The starting design is a 92-residue minibinder that lays its β-sheet across helices of the target, an antibiotic biosynthesis monooxygenase from Acetobacteraceae. All structures and binding outcomes described here are computed, and none has been measured.

Target sequence: MTSPLTIVAEFRIPAEHRNHFLELCAYDSAHSVADESGCQRFEAVCPLDDPQTVILVEVYDDEAAFETHLATPHFKVFEVAVKELGADLVSLRKTARIAPAA

Starting design: MREVRVYEGVKVSELSVDGLDKYEALKGKEMVEADAVRISNRIYVMTLLRDSKGEKYLFVILLDENGKPLPPGYSDLVKVTREDFDAAFRPV

Folding the sequences together gives this model.
Amino acid sequence: MTSPLTIVAEFRIPAEHRNHFLELCAYDSAHSVADESGCQRFEAVCPLDDPQTVILVEVYDDEAAFETHLATPHFKVFEVAVKELGADLVSLRKTARIAPAA
Amino acid sequence: MREVRVYEGVKVSELSVDGLDKYEALKGKEMVEADAVRISNRIYVMTLLRDSKGEKYLFVILLDENGKPLPPGYSDLVKVTREDFDAAFRPV
């Protein structure tokens, strides 16, 4: 029995590209949830006091499901776009869910 | 309050394809299919390539809003199944 893997990724976005990046997150989220049987949830959230930060909270069945995500067409689109927009991946943390129980 | 904008599909036949034949990743491969998605003022072309051994690859190319290549905006070559490629164009 494997515990879900929660990814918490923080990006800092140049202000002129923020709206574009939000649309990219929506694209990546929609396809991740729809097309990947191992993606349970994919949320993009913005700190209310920091408009240039976006945090992705992604939940996968396990690490293999996350690796599958990294090979998808929608992730490759996101990856190309992140590089072109100058978005900075400030941190990516792989976490185990403590509550609610898996 | 700004709303998150949505993406939309783009017919590849409506894009200028001049310059796509200049990418090294495309050389020696058959382009089996290509499709595109517009996100904001950029177009991302997802190409399904097949090599002489029958192996399939994804290669993503970035175009500006007028359909002109924005080098060096492109992905690495990535092995892909046809099912994963097809899923990328399904509306959600």

In the middle of the interface, binder I39 rests against target E23, L24 and Y27, while binder Y44 meets target H20, L24, V77 and A81. Binder M46, L58, V60 and L62 follow the target's helical stretch from P73 to E84, and the binder's C-terminal end lies by target A30, H31, A34 and D35. Each mutant is made from, and compared with, the working design, which is the best so far and initially the starting design.

The mutant with N41F and L58K ranks far lower. Binder N41, in a loop, only grazes target H20, whereas L58, on strand 5, lies against target P73 and K76. The mutant cannot be placed on the target with confidence. A lysine at 58 may lose hydrophobic packing and repel target K76, but its effect cannot be separated from that of N41F.

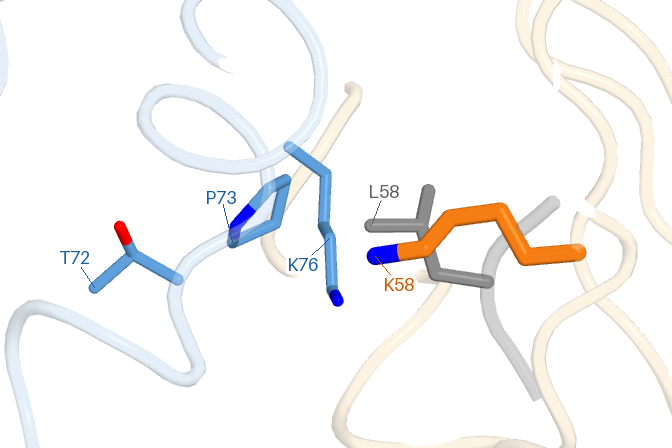
L58K beside target T72, P73 and K76, with the old side chain in gray, the new one in orange and target residues in blue. Here and below, any dashes link polar atoms that lie close in one sampled model; the discussion ignores those that don't recur across predictions.

Y44F, on strand 4, makes the design less likely to bind, by the model. Phenylalanine keeps the ring against target L24, V77 and A81, but lacks the hydroxyl that hydrogen-bonds to target H20. That bond probably matters, although a few contacts elsewhere also change.

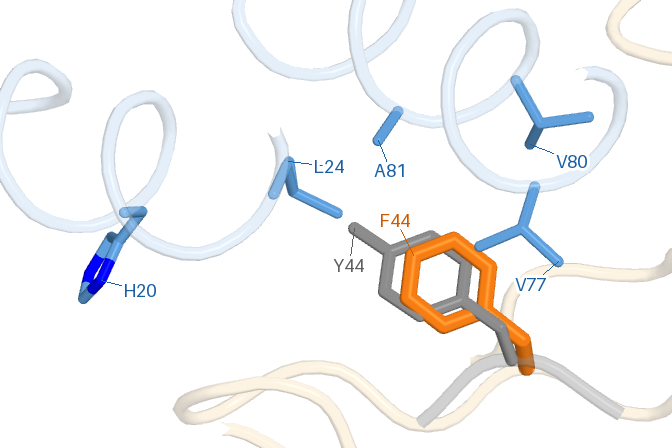
Y44F among target H20, L24, V77, V80 and A81.

Combining V4R with V78D leaves the rank about the same, and neither is kept. Binder position 4, on strand 1, makes no lasting target contact with either residue. Aspartate at loop position 78 preserves valine's packing on target K76 and adds a salt bridge to it. Exposed salt bridges often gain little over contact with water, which may be the case here.

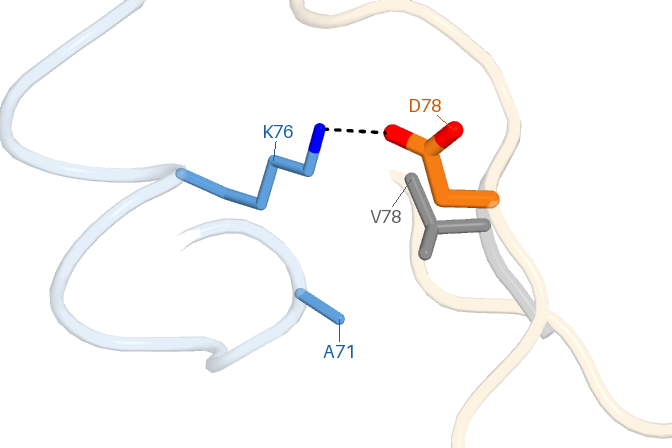
V78D with target A71 and K76.

L58D underperforms in silico. Aspartate still touches target P73 but gives up leucine's packing on target K76, and forms no salt bridge in return. The likely reading is that this site favors a nonpolar side chain along the proline ring and the lysine's carbon chain, which also fits the mutant containing L58K.

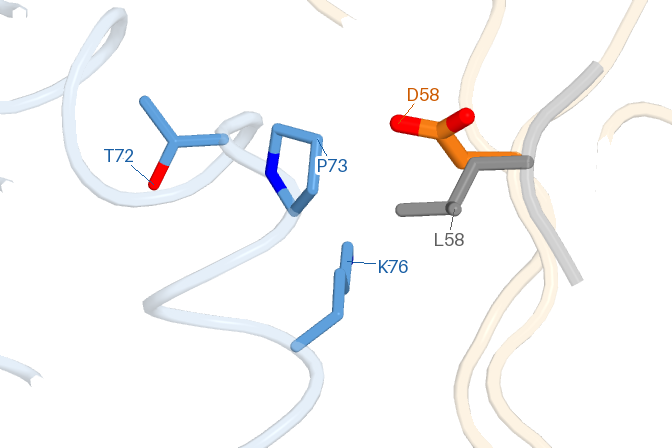
L58D next to target T72, P73 and K76.

With P69L, the design is about equal by the score, so proline stays. Neither residue at this binder loop position holds a contact with the target, and the added hydrophobic surface apparently goes unused.

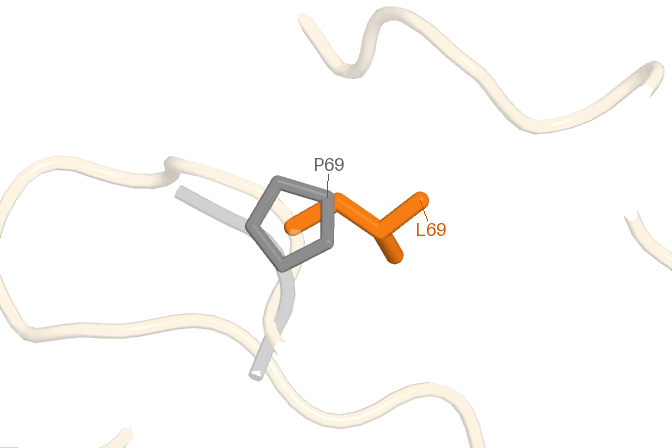
P69L, with no target residue near enough to draw.

The pair V4Y and L62K is inferior by the score. Binder position 4 remains off the interface, and lysine at 62, on strand 5, lies against target E84 as leucine does, without forming a salt bridge. Binder Y7 also loses its contact with target Y27. The cost could come from a charge at the edge of the nonpolar patch, a disturbance of strand 1, or both.

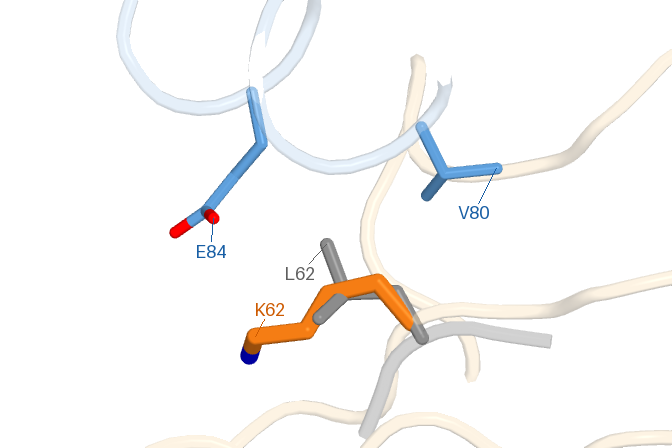
L62K beside target V80 and E84.

Y44N together with F85V ranks lower. Asparagine at 44 retains none of tyrosine's contacts, and valine at 85, in the binder's helix, loses a faint touch on target P73. The binder shifts, and its Y7 and V37 come away from target Y27. Loss of the central ring is a plausible cause, though F85V may contribute.

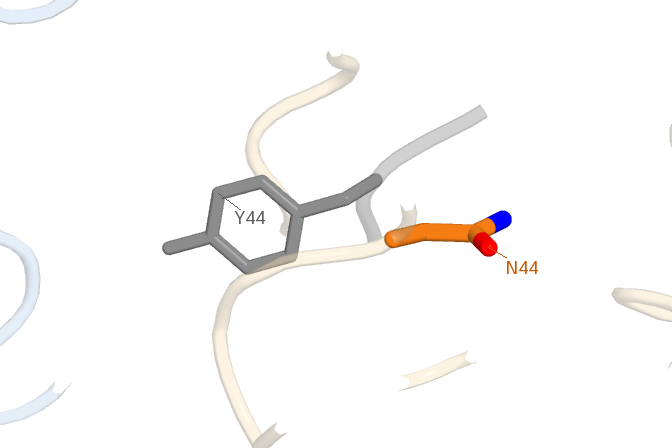
Y44N, with the old binder laid onto the new pose and no target residue close enough to draw.

By the model, the Y44R mutant is far less likely to bind. It has no reliable pose from which to read new contacts. Arginine would bring a flexible, charged group to the nonpolar surface of target L24, V77 and A81. Taken with the phenylalanine and asparagine mutants, this suggests that the site uses both the ring and the hydroxyl of tyrosine.

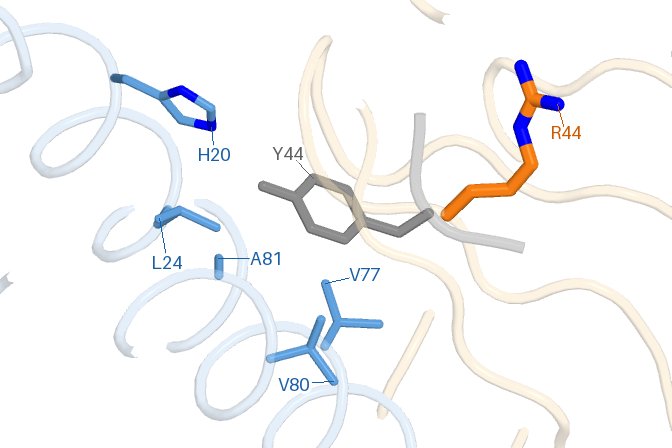
Y44R laid onto the earlier design's pose, with target H20, L24, V77, V80 and A81.

A87R, in the binder's helix, performs about the same in silico and is not carried forward. Alanine touches target D35 and makes a backbone hydrogen bond to target H31. Arginine still touches D35 but bonds to that residue's backbone instead, in what looks like an even trade.

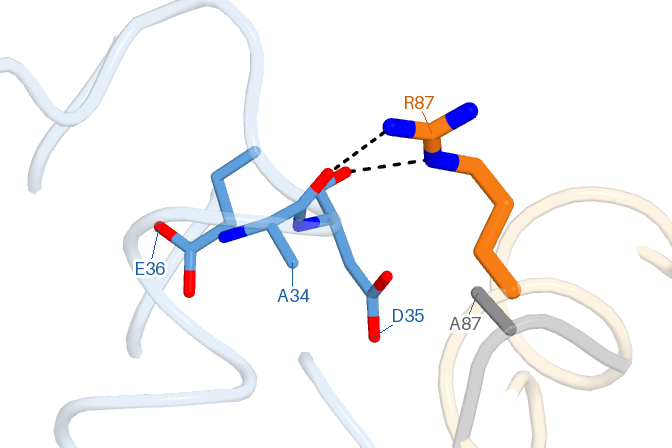
A87R near target A34, D35 and E36.

The substitution I39N, on strand 3, is far inferior by the score. Isoleucine fits against target E23, L24 and Y27, with a backbone hydrogen bond to target H20, whereas the mutant finds no dependable placement. Asparagine is similar in size but polar, so hydrophobic packing here is probably an anchor of the interface.

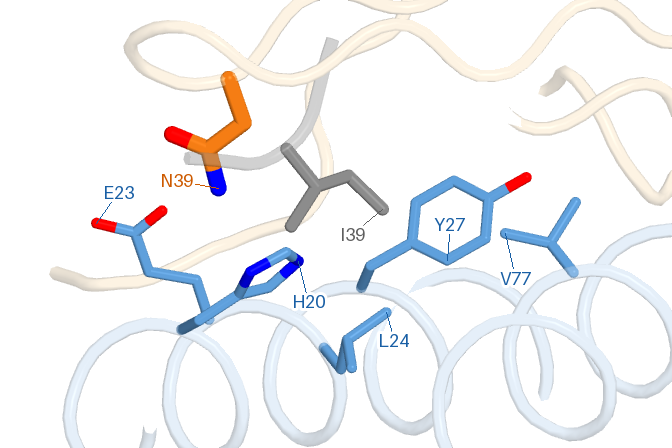
I39N laid onto the earlier design's pose, with target H20, E23, L24, Y27 and V77.

G73I ranks about level with the working design and is set aside. Glycine in this binder loop just brushes target V80, while isoleucine reaches target K83 and E84. Packing against these flexible, charged side chains seems to add little.

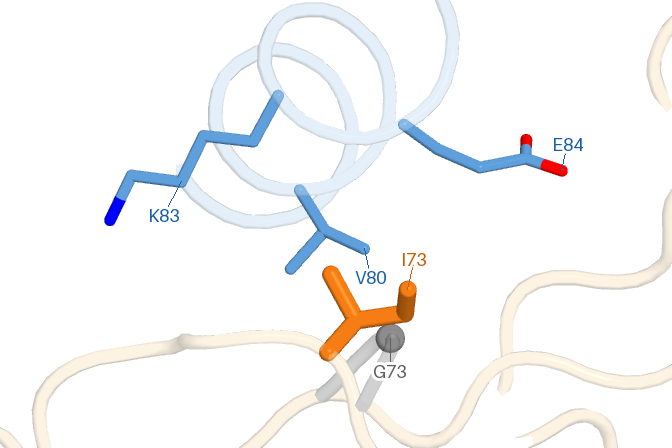
G73I with target V80, K83 and E84.

A mutant carrying D18E and Y74V is about as likely to bind as the working design, by the model, and is not adopted. Both positions are in binder loops. Position 18 stays out of steady contact, and position 74 only skims target V80 as either tyrosine or valine, so there appears to be little to gain or lose.

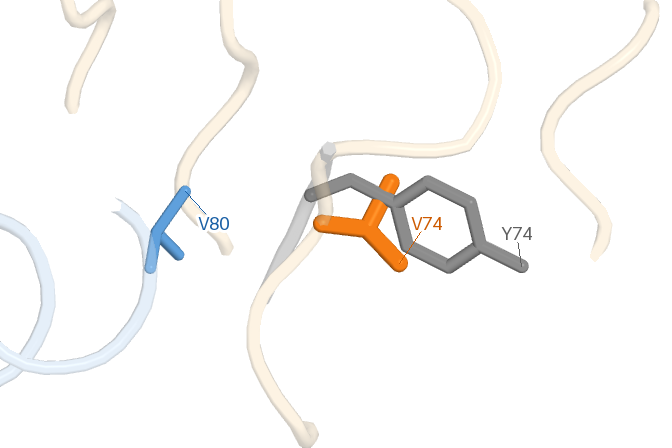
Y74V beside target V80.

R2V plus A87T makes little difference in silico, and neither is retained. Binder position 2, on strand 1, has no stable contact before or after. Threonine at 87 loses the backbone hydrogen bond to target H31 and scarcely meets target D35. As with A87R, that bond appears dispensable.

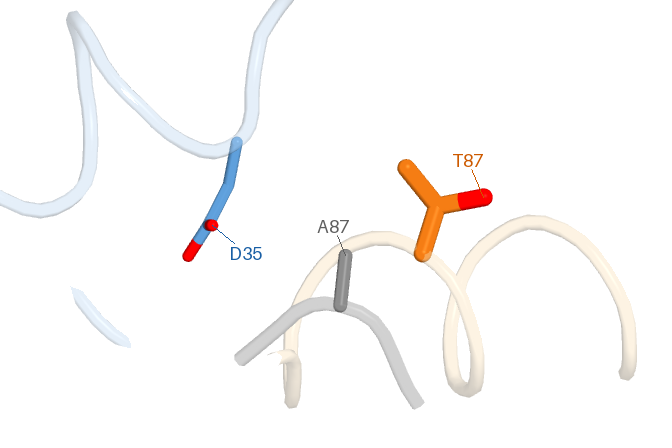
A87T near target D35, with the old binder laid onto the new pose.

Pairing R2V with G73I again gives about the same rank, leaving the working design unchanged. Binder position 2 stays clear of the target, while I73 lies against target V80, K83 and E84. Backbone hydrogen bonds appear from binder Y74 to target K83 and from binder D76 to target K76, and binder Y7 leaves target Y27. Extra contacts do not by themselves raise a design's rank.

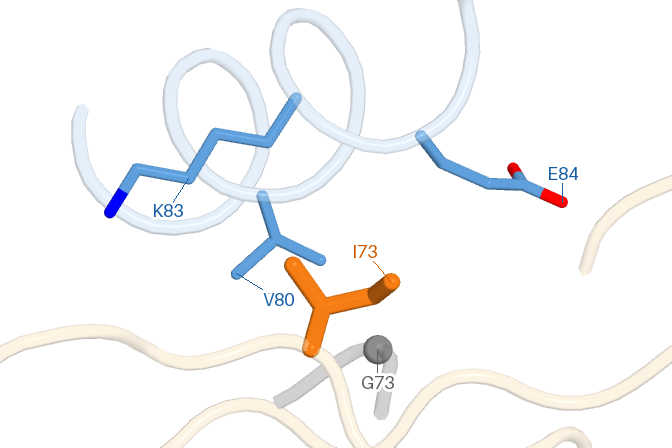
G73I in the mutant that also carries R2V, with target V80, K83 and E84.

The mutant with P72L and R90K outperforms the working design in silico and replaces it. Binder P72 has no steady target contact, but L72 makes a backbone hydrogen bond to target K83, as does nearby binder Y74. Binder L62 gains packing on target V80, and binder L70 on target E84, while binder R42 loses its salt bridge to E84.

In the binder's C-terminal loop, arginine at 90 has a salt bridge with target D35 and a hydrogen bond to the backbone of target A34. Lysine gives up both and only grazes target H31. Removing proline may let the loop around 72 settle against the target helix, but neither substitution is tested alone, so the gain belongs to the pair.

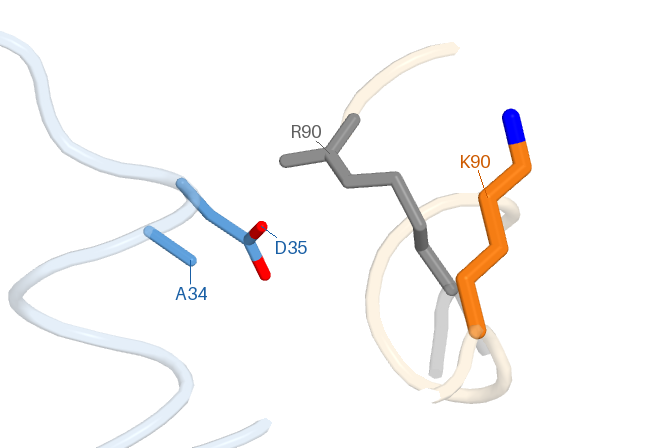
R90K beside target A34 and D35.

Added to P72L and R90K, K11E ranks far higher, and this mutant becomes the working design. Binder position 11, on strand 2, has no persistent target contact as lysine or glutamate. Elsewhere, binder S40 gains packing on target E23 and binder V60 on target K76, while binder I39 loses its backbone hydrogen bond to target H20. These small changes do not explain so large a gain. The charge reversal might act through the binder's own fold or its overall electrostatics.

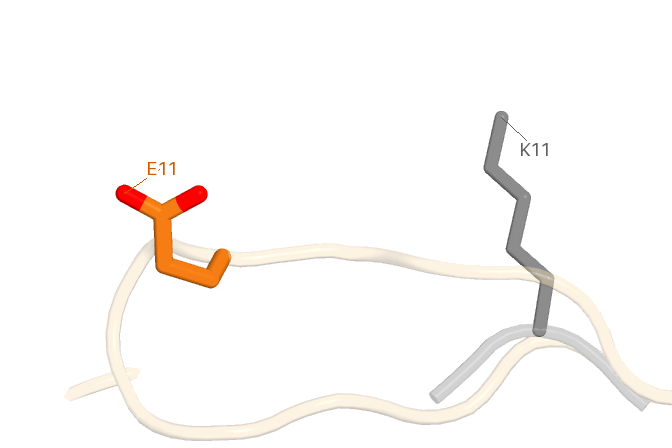
K11E, with the old binder laid onto the new pose and no target residue within drawing range.

The best design overall carries K11E, P72L and R90K. It ranks far higher than the starting design, and its interface is predicted with confidence.

Final design: MREVRVYEGVEVSELSVDGLDKYEALKGKEMVEADAVRISNRIYVMTLLRDSKGEKYLFVILLDENGKPLPLGYSDLVKVTREDFDAAFKPV

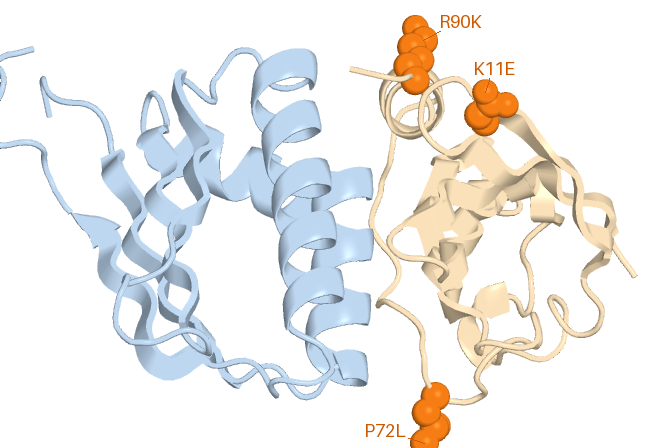
The whole final complex, with the target in pale blue, the binder in pale orange and the side chains changed by K11E, P72L and R90K as orange spheres.

Against this target, the predictions favor a largely nonpolar sheet face covering target L24, Y27, P73, V77, V80 and A81. They prefer a hydrophobic side chain such as isoleucine at binder position 39, and tyrosine at 44, where the ring packs and the hydroxyl reaches target H20. Leucine suits binder position 58, against target P73 and K76, with binder M46, V60 and L62 completing the patch. Around this center, the best design has backbone hydrogen bonds from binder L72 and Y74 to target K83, and a salt bridge from binder D76 to target K76. Leucine at 72 with lysine at 90 is favored as a pair, and glutamate at 11 is favored without any steady target contact.

Binder positions 73 and 87 tolerate the substitutions tried, but extra packing or charge pairing at the rim brings no reliable predicted gain. What the predictions disfavor is a polar side chain at binder position 39, a charge at 58 and possibly at 62, and the loss of either the ring or the hydroxyl at 44.